# Side-chain replacements in a minibinder against a TlpA family disulfide reductase

The target is a TlpA family protein disulfide reductase from Hyphomicrobiales.

Target sequence: MRTNNARRLAILALAGIGLSAAGGFYATRGASGNSACVAARQTAERLKPLATGEVAALRIVDDPAPAPNLVFFADGGAPKKLADFKGKTVLVNIWATWCIPCRQEMPALDKLAGSVDPSKFEVVPINVDQRNPDKPRAFLQEIGVKHLDYFYDQSVNVFQDLKASTTVEGLPISVLVGPDGCALGVINGPADWASADAAALVKAALQR

Starting minibinder: MDKFDELFKEVVGEPEDEEDERVYKILYKALKKIYEKNGGNLSPKEFKKLFYKNIPKFMSPEFLEEEEEEEEE

Computed backbone of the complex, before any changes:
Amino acid sequence: MRTNNARRLAILALAGIGLSAAGGFYATRGASGNSACVAARQTAERLKPLATGEVAALRIVDDPAPAPNLVFFADGGAPKKLADFKGKTVLVNIWATWCIPCRQEMPALDKLAGSVDPSKFEVVPINVDQRNPDKPRAFLQEIGVKHLDYFYDQSVNVFQDLKASTTVEGLPISVLVGPDGCALGVINGPADWASADAAALVKAALQR
Amino acid sequence: MDKFDELFKEVVGEPEDEEDERVYKILYKALKKIYEKNGGNLSPKEFKKLFYKNIPKFMSPEFLEEEEEEEEE
């Protein structure tokens, strides 16, 4: 019996409304907020009443801060960074083919991506399968996605980077990021991204 | 067929390959325990909410790597 790799169940009991931004600071006067994300704070306030129904699990950030600059690859191996998407609102989605709820939500993510102007909004699904690099592509082809580009990170560092910056339980994990690169909200687990609730939330995120 | 088994098949689905079978076995055990703790007798909609609420913690890269081929007894 080998016990060197102890089981790691990152079971976090989620309590109410208490959002723990890294380095919480209760003084709110002057520059107590994140100065790079002032516009994102206004956006987040608009989103809070819309994180309901099918998107109720989306946790809107009270004091937005820059999202981690995730590093990954586009189809064909071109390097990408989350910063490359500044100017658009993006929904980052970390997924894998072995993640059953990830597969179940993928058609809804494709529908959402197709329902919004691609110059303003993008769904960025980043695959983290470490084996059989053709399996994720085959899956996307089989379900007939029309509006999603293929991105991947076989190192899985994108998952670790998110885990270092916010509460992450596992996959799927999605982060809504404003055009300034600031994180607006985080959801652990799947959602019906094709719902009217999701559409309303995304459209509100695009308002300036 | 057990009511849980019917709900699991309807909401979660069935495995397509060996990698899926491993994951489905883990999910089946975990969800059955949670289902029974919640009193059982859930509609498919209620079971789907239970599934989505609880499953991300079992869908982590670290967890699945450590559970691979462990406990064959």

All structures are computed, and every gain, loss or retention of binding is a prediction rather than a measurement.

## Tyr52Arg

Tyr52Arg leaves predicted affinity unchanged from the parent, the best design so far, and is not kept. In binder helix 3, Tyr52 lies against target Pro101 and Pro190 and hydrogen-bonds to Gln104. Arginine retains Pro190 but otherwise contacts Ala191 and forms a salt bridge with target Glu54, apparently an even exchange.

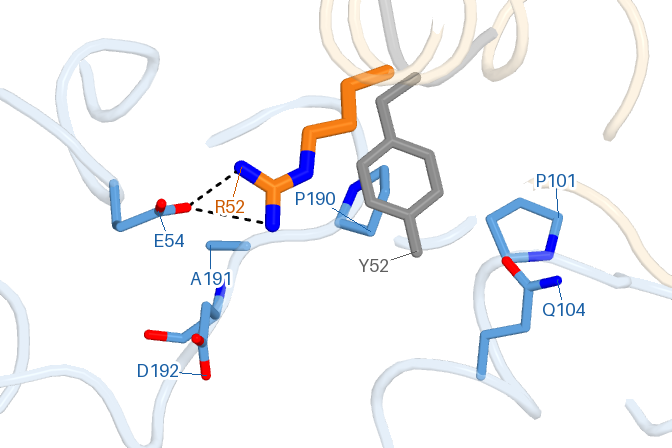
Tyr52Arg near target Glu54, Gln104 and Pro190, with the old side chain gray, the new one orange and target residues blue. Throughout, dashed lines are the polar contacts of just the one model drawn; only those that persist from model to model count as bonds in the text.

## Leu27Ala and Leu64Gln

Predicted affinity is far lower with Leu27Ala and Leu64Gln, and the pair is discarded. In the parent, Leu27 of helix 2 meets target Ile100, and Leu64 of helix 4 meets target Trp98. The mutant cannot be placed reliably. Shortening one leucine and making the other polar could each weaken hydrophobic contact.

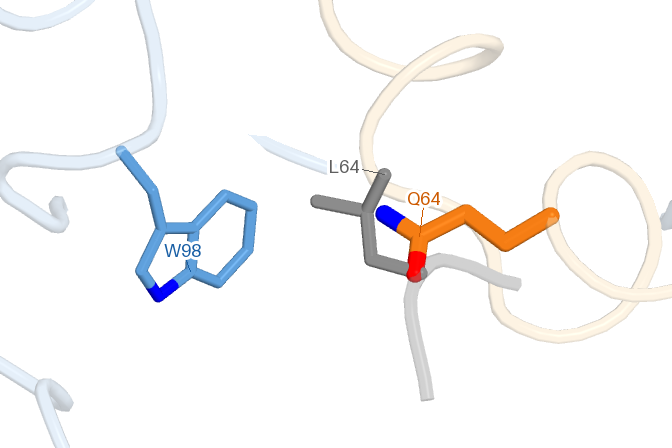
Leu64Gln beside target Trp98, with the mutant overlaid on the parent's pose.

## Pro61Ser

Pro61Ser gives much lower predicted affinity and is dropped. The proline, in helix 4, rests against target Trp98 and Phe159. No dependable binding mode emerges with serine, which probably lacks both the rigidity and the nonpolar surface that suit these aromatic rings.

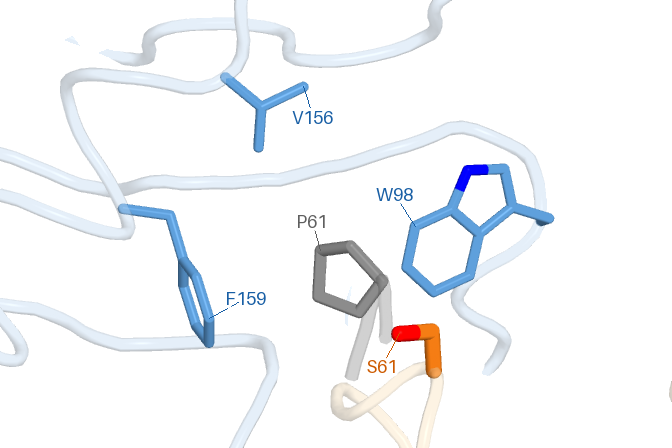
Pro61Ser near target Trp98, Val156 and Phe159, overlaid on the parent's pose.

## Ser43Thr

With Ser43Thr, predicted affinity holds level and the parent stays. Neither side chain at this binder loop position makes lasting contact with the target.

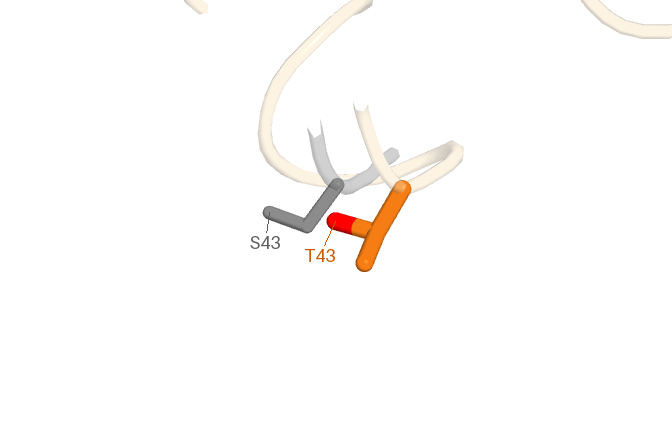
Ser43Thr, with no target residue near enough to draw.

## Tyr52His

Tyr52His makes no appreciable difference to predicted affinity and is not adopted. The smaller, polar ring still reaches target Pro190 but gives up Pro101 and the hydrogen bond to Gln104. Those contacts therefore seem dispensable at this position.

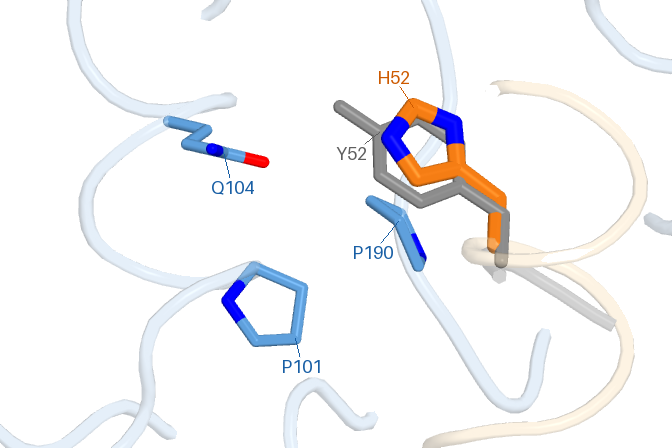
Tyr52His near target Pro101, Gln104 and Pro190.

## Glu66Asp

Predicted affinity is about the same after Glu66Asp, so the parent is retained. This helix 4 residue keeps its charge and has no persistent target partner in either form. Binder Pro56 loses contact with target Gly189, at no evident cost.

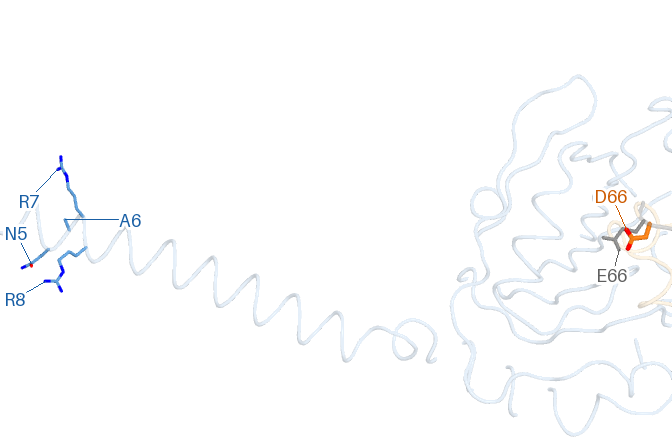
Glu66Asp with target Asn5, Ala6, Arg7 and Arg8.

## Met59Asp

The Met59Asp mutant has far lower predicted affinity and is rejected. From a binder loop, Met59 fits against target Cys99, Pro101 and Leu171, while its backbone hydrogen-bonds to that of Leu171. The mutant's placement is uncertain, but a short, charged side chain is plausibly a poor match for this nonpolar site.

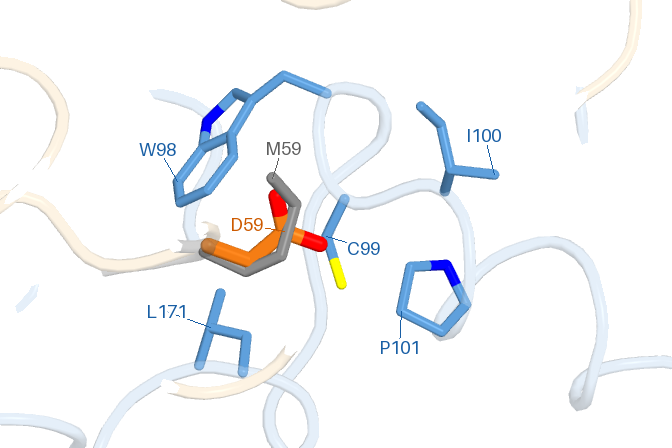
Met59Asp among target Trp98, Cys99, Pro101 and Leu171.

## Val11Ser and Lys57Asn

Together, Val11Ser and Lys57Asn lower predicted affinity, and neither is kept. Val11, in helix 1, hydrogen-bonds through its backbone to target Gln104, and Lys57, in helix 3, only grazes target Glu169. Serine might destabilize the helix, or asparagine might forfeit a weak charge attraction. Without a trustworthy model of this complex, the cause remains open.

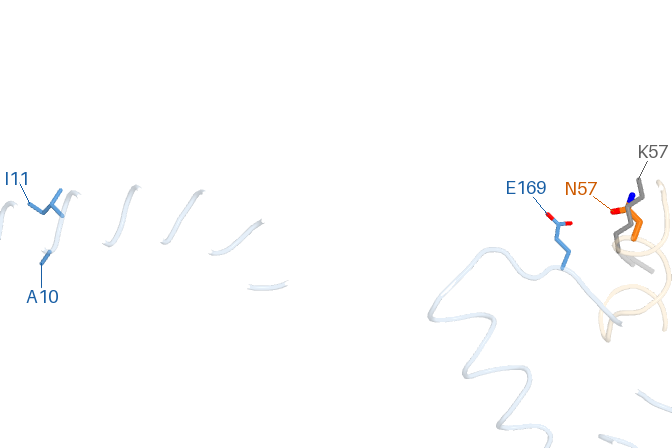
Lys57Asn with target Ala10, Ile11 and Glu169.

## Asp20Glu and Phe63Tyr

Asp20Glu with Phe63Tyr preserves predicted affinity, and the parent stands. In helix 2, Asp20 forms a salt bridge with target Arg103, and the longer glutamate also reaches Lys135. Residue 63, in helix 4, has no steady partner before or after. Binder Tyr24 gains a hydrogen bond to Arg103, while the backbones of Val11 and Val12 lose theirs to target Gln104, so gains and losses may cancel.

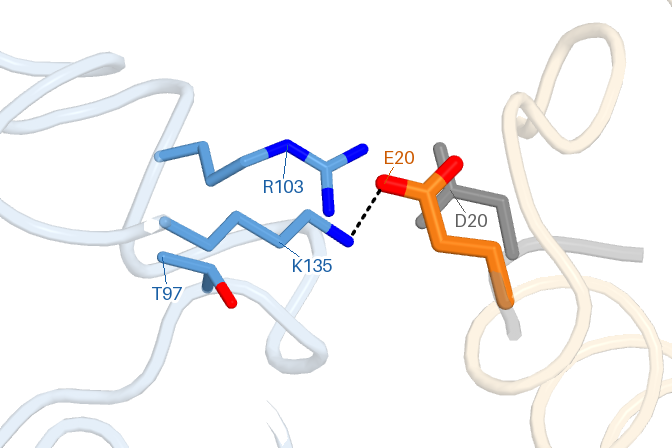
Asp20Glu near target Thr97, Arg103 and Lys135.

## Glu70Lys

Predicted affinity is indifferent to Glu70Lys, which is not carried forward. Neither charge at this helix 4 position engages the target consistently. A new contact between binder Pro56 and target Asn188 brings no apparent benefit.

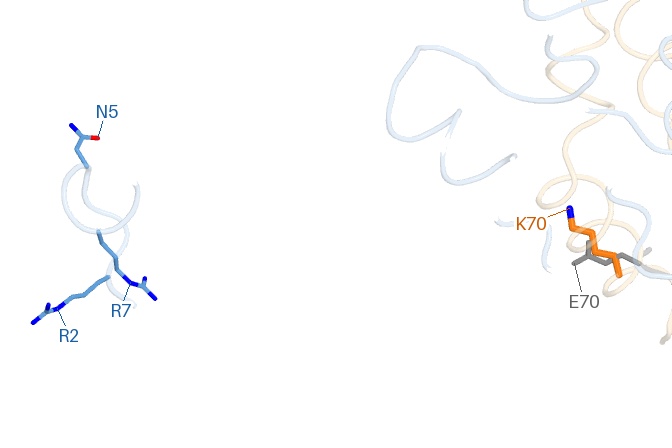
Glu70Lys with target Arg2, Asn5 and Arg7.

## Tyr52Leu and Glu66Asp

Combining Tyr52Leu with Glu66Asp results in lower predicted affinity, and the mutant is set aside. Its position on the target is unresolved. Because Glu66Asp alone is neutral, leucine is the likelier cause. Tyrosine, arginine and histidine are all tolerated at position 52, suggesting that this site beside target Pro190 prefers a flat, polar group to a branched aliphatic one.

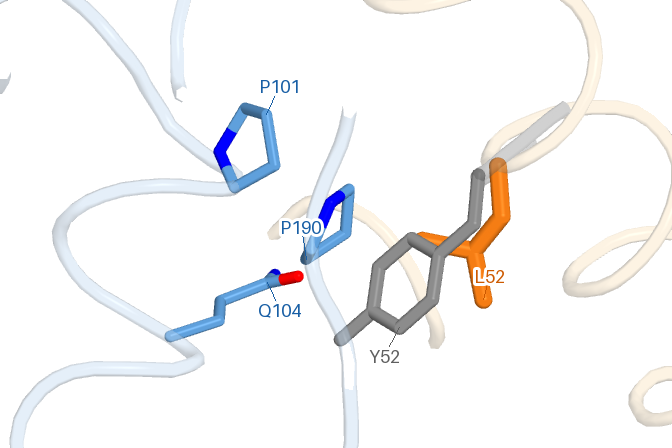
Tyr52Leu near target Pro101, Gln104 and Pro190.

## Ser60Thr

Predicted affinity is higher with Ser60Thr, and this mutant becomes the parent. Both loop residues merely brush target Trp98, Phe159, Glu169 and Gly170. Binder Val12 loses contact with target Ile100, and binder Glu62 loses its salt bridge with target Lys163, so the contacts do not explain the gain. The branched side chain may steady the loop next to Met59.

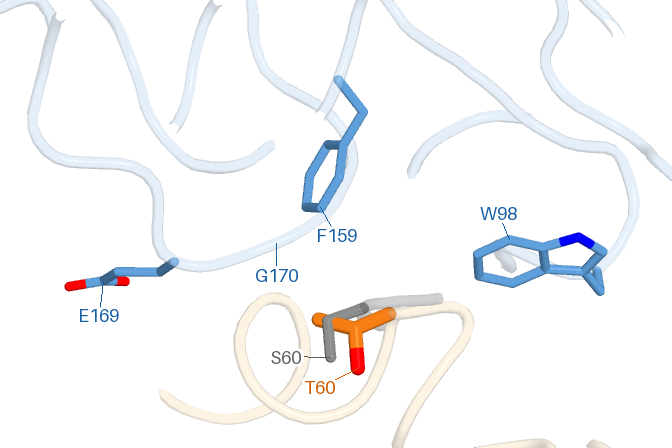
Ser60Thr near target Trp98, Phe159, Glu169 and Gly170.

## Asp20Leu and Phe51Tyr

Asp20Leu and Phe51Tyr jointly raise predicted affinity, and both pass into the new parent. Asp20, which in the Thr60 design pairs with target Arg103 and Lys135, gives way to a leucine lying against Arg103. Binder Glu16 now forms a salt bridge with that arginine. In helix 3, Phe51 contacts target Ile100 and Pro101, whereas tyrosine hydrogen-bonds to Gln104, which binder Val11 and Tyr52 release. Binder Pro56 also gains a backbone hydrogen bond to target Gly170. Polar partners are thus reassigned, and neither replacement can be credited alone.

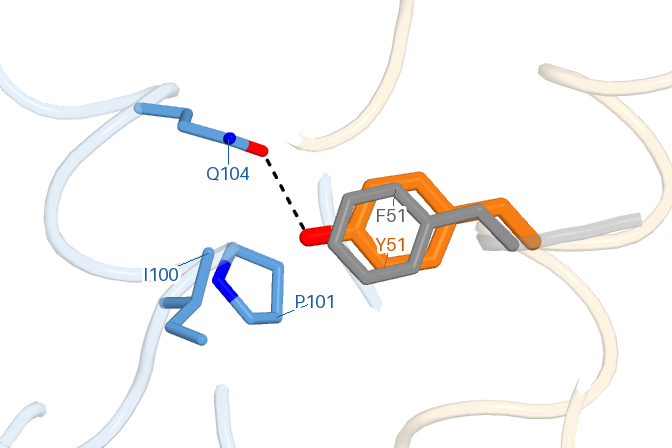
Phe51Tyr beside target Ile100, Pro101 and Gln104.

## Pro56Ser

The Pro56Ser mutant shows higher predicted affinity and takes over as parent. In helix 3, proline touches target Gly170 and Asn188, with a backbone hydrogen bond to Gly170. Serine gives up Gly170 and hydrogen-bonds to Asn188, whose amide suits a small hydroxyl partner. Binder Tyr51, Ile55 and Lys57 settle against target Gln104, Pro190 and Glu169, respectively, although binder Pro61 leaves Phe159. The gain may reflect both the new bond and a better-seated helix.

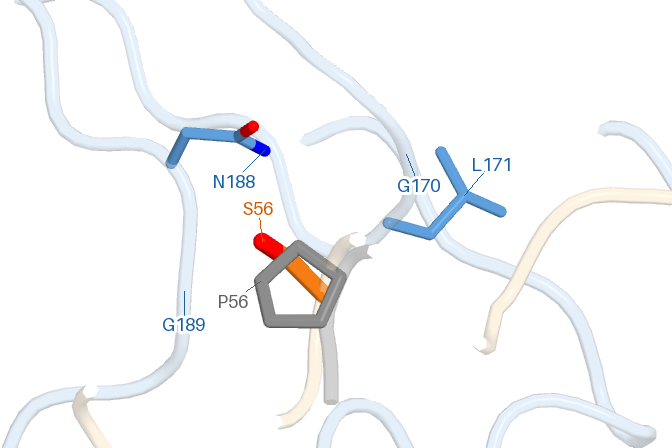
Pro56Ser near target Gly170, Leu171, Asn188 and Gly189.

## Leu64Gln

On its own, Leu64Gln leaves predicted affinity where it was and is not retained. Leucine makes nonpolar contact with target Trp98. Glutamine keeps that contact and adds hydrogen bonds to Trp98 and the backbone of Val128 and Gln130. The binder shifts, however, and its Pro61 moves from Trp98 to target Val156 and Phe159, perhaps offsetting the new bonds. This tolerance points to Leu27Ala as the main liability in the earlier pair, though the parent has since changed.

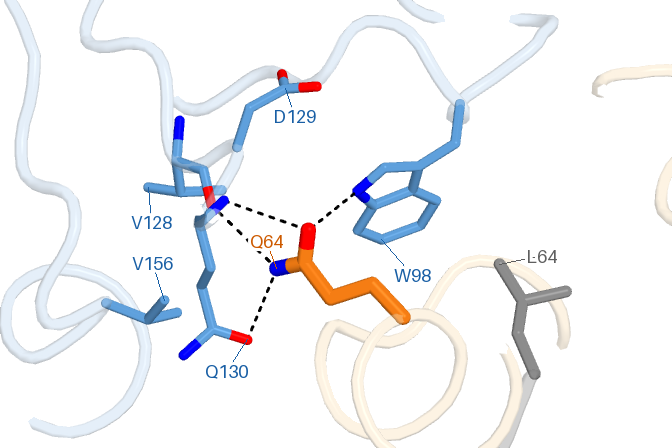
Leu64Gln near target Trp98, Val128 and Gln130, with the old binder overlaid on the new pose.

## Asp5Glu and Tyr52Arg

With Asp5Glu and Tyr52Arg, predicted affinity is higher, and both are kept. Residue 5, in helix 1, has no stable target contact in either form. Tyr52 now touches target Pro190 and Ala191, while arginine keeps Pro190 and adds a salt bridge with Glu54. Arginine was neutral in the starting design, but with Tyr51 serving target Gln104, it may now gain the bridge without sacrificing a hydrogen bond. A contribution from Asp5Glu cannot be excluded.

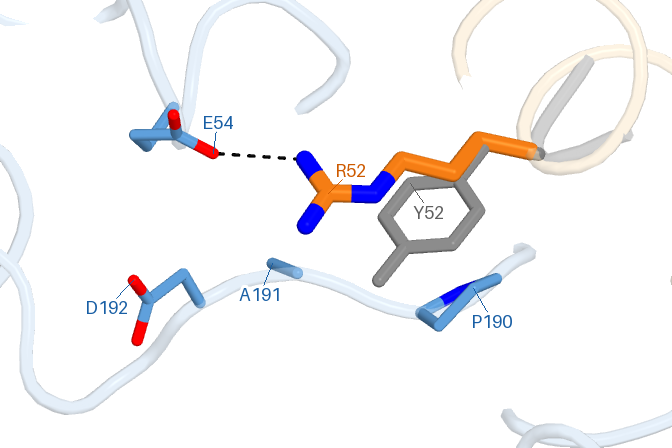
Tyr52Arg near target Glu54, Pro190 and Ala191, with the old binder overlaid on the new pose.

## Final design and target preferences

The best design carries Asp5Glu, Asp20Leu, Phe51Tyr, Tyr52Arg, Pro56Ser and Ser60Thr. Its predicted affinity is far higher than that of the start, and its interface is modelled with confidence.

Final sequence: MDKFEELFKEVVGEPEDEELERVYKILYKALKKIYEKNGGNLSPKEFKKLYRKNISKFMTPEFLEEEEEEEEE

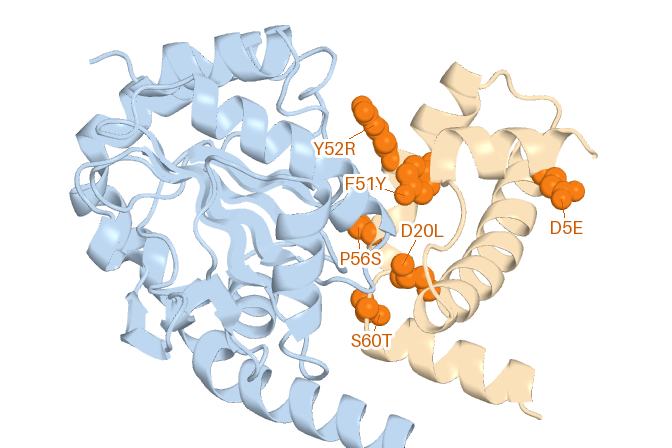
The final complex, with the target pale blue, the binder pale orange and side chains that differ from the start as orange spheres.

The predictions favor nonpolar cover for the target stretch from Trp98 to Pro101. Binder Met59 meets Cys99, Pro101 and Leu171, Pro61 and Leu64 meet Trp98, Ile55 spans Pro101 and Pro190, and Val23, Tyr24 and Leu27 cover Ile100. Aspartate at 59 and serine at 61 are strongly disfavored, as is probably alanine at 27, whereas position 64 accepts glutamine.

Around this core, the models favor threonine at binder position 60 and a serine at 56 that bonds to target Asn188. Tyr51 facing target Gln104 and Arg52 facing Glu54 each belong to a favorable pair of replacements, while leucine at 52 is probably best avoided. Acidic binder residues 16, 17 and 19 pair with target Arg103 and Lys135, and position 20 need not be charged. The replacements tried at binder positions 43, 66 and 70, which lack steady contacts, offer no predicted benefit.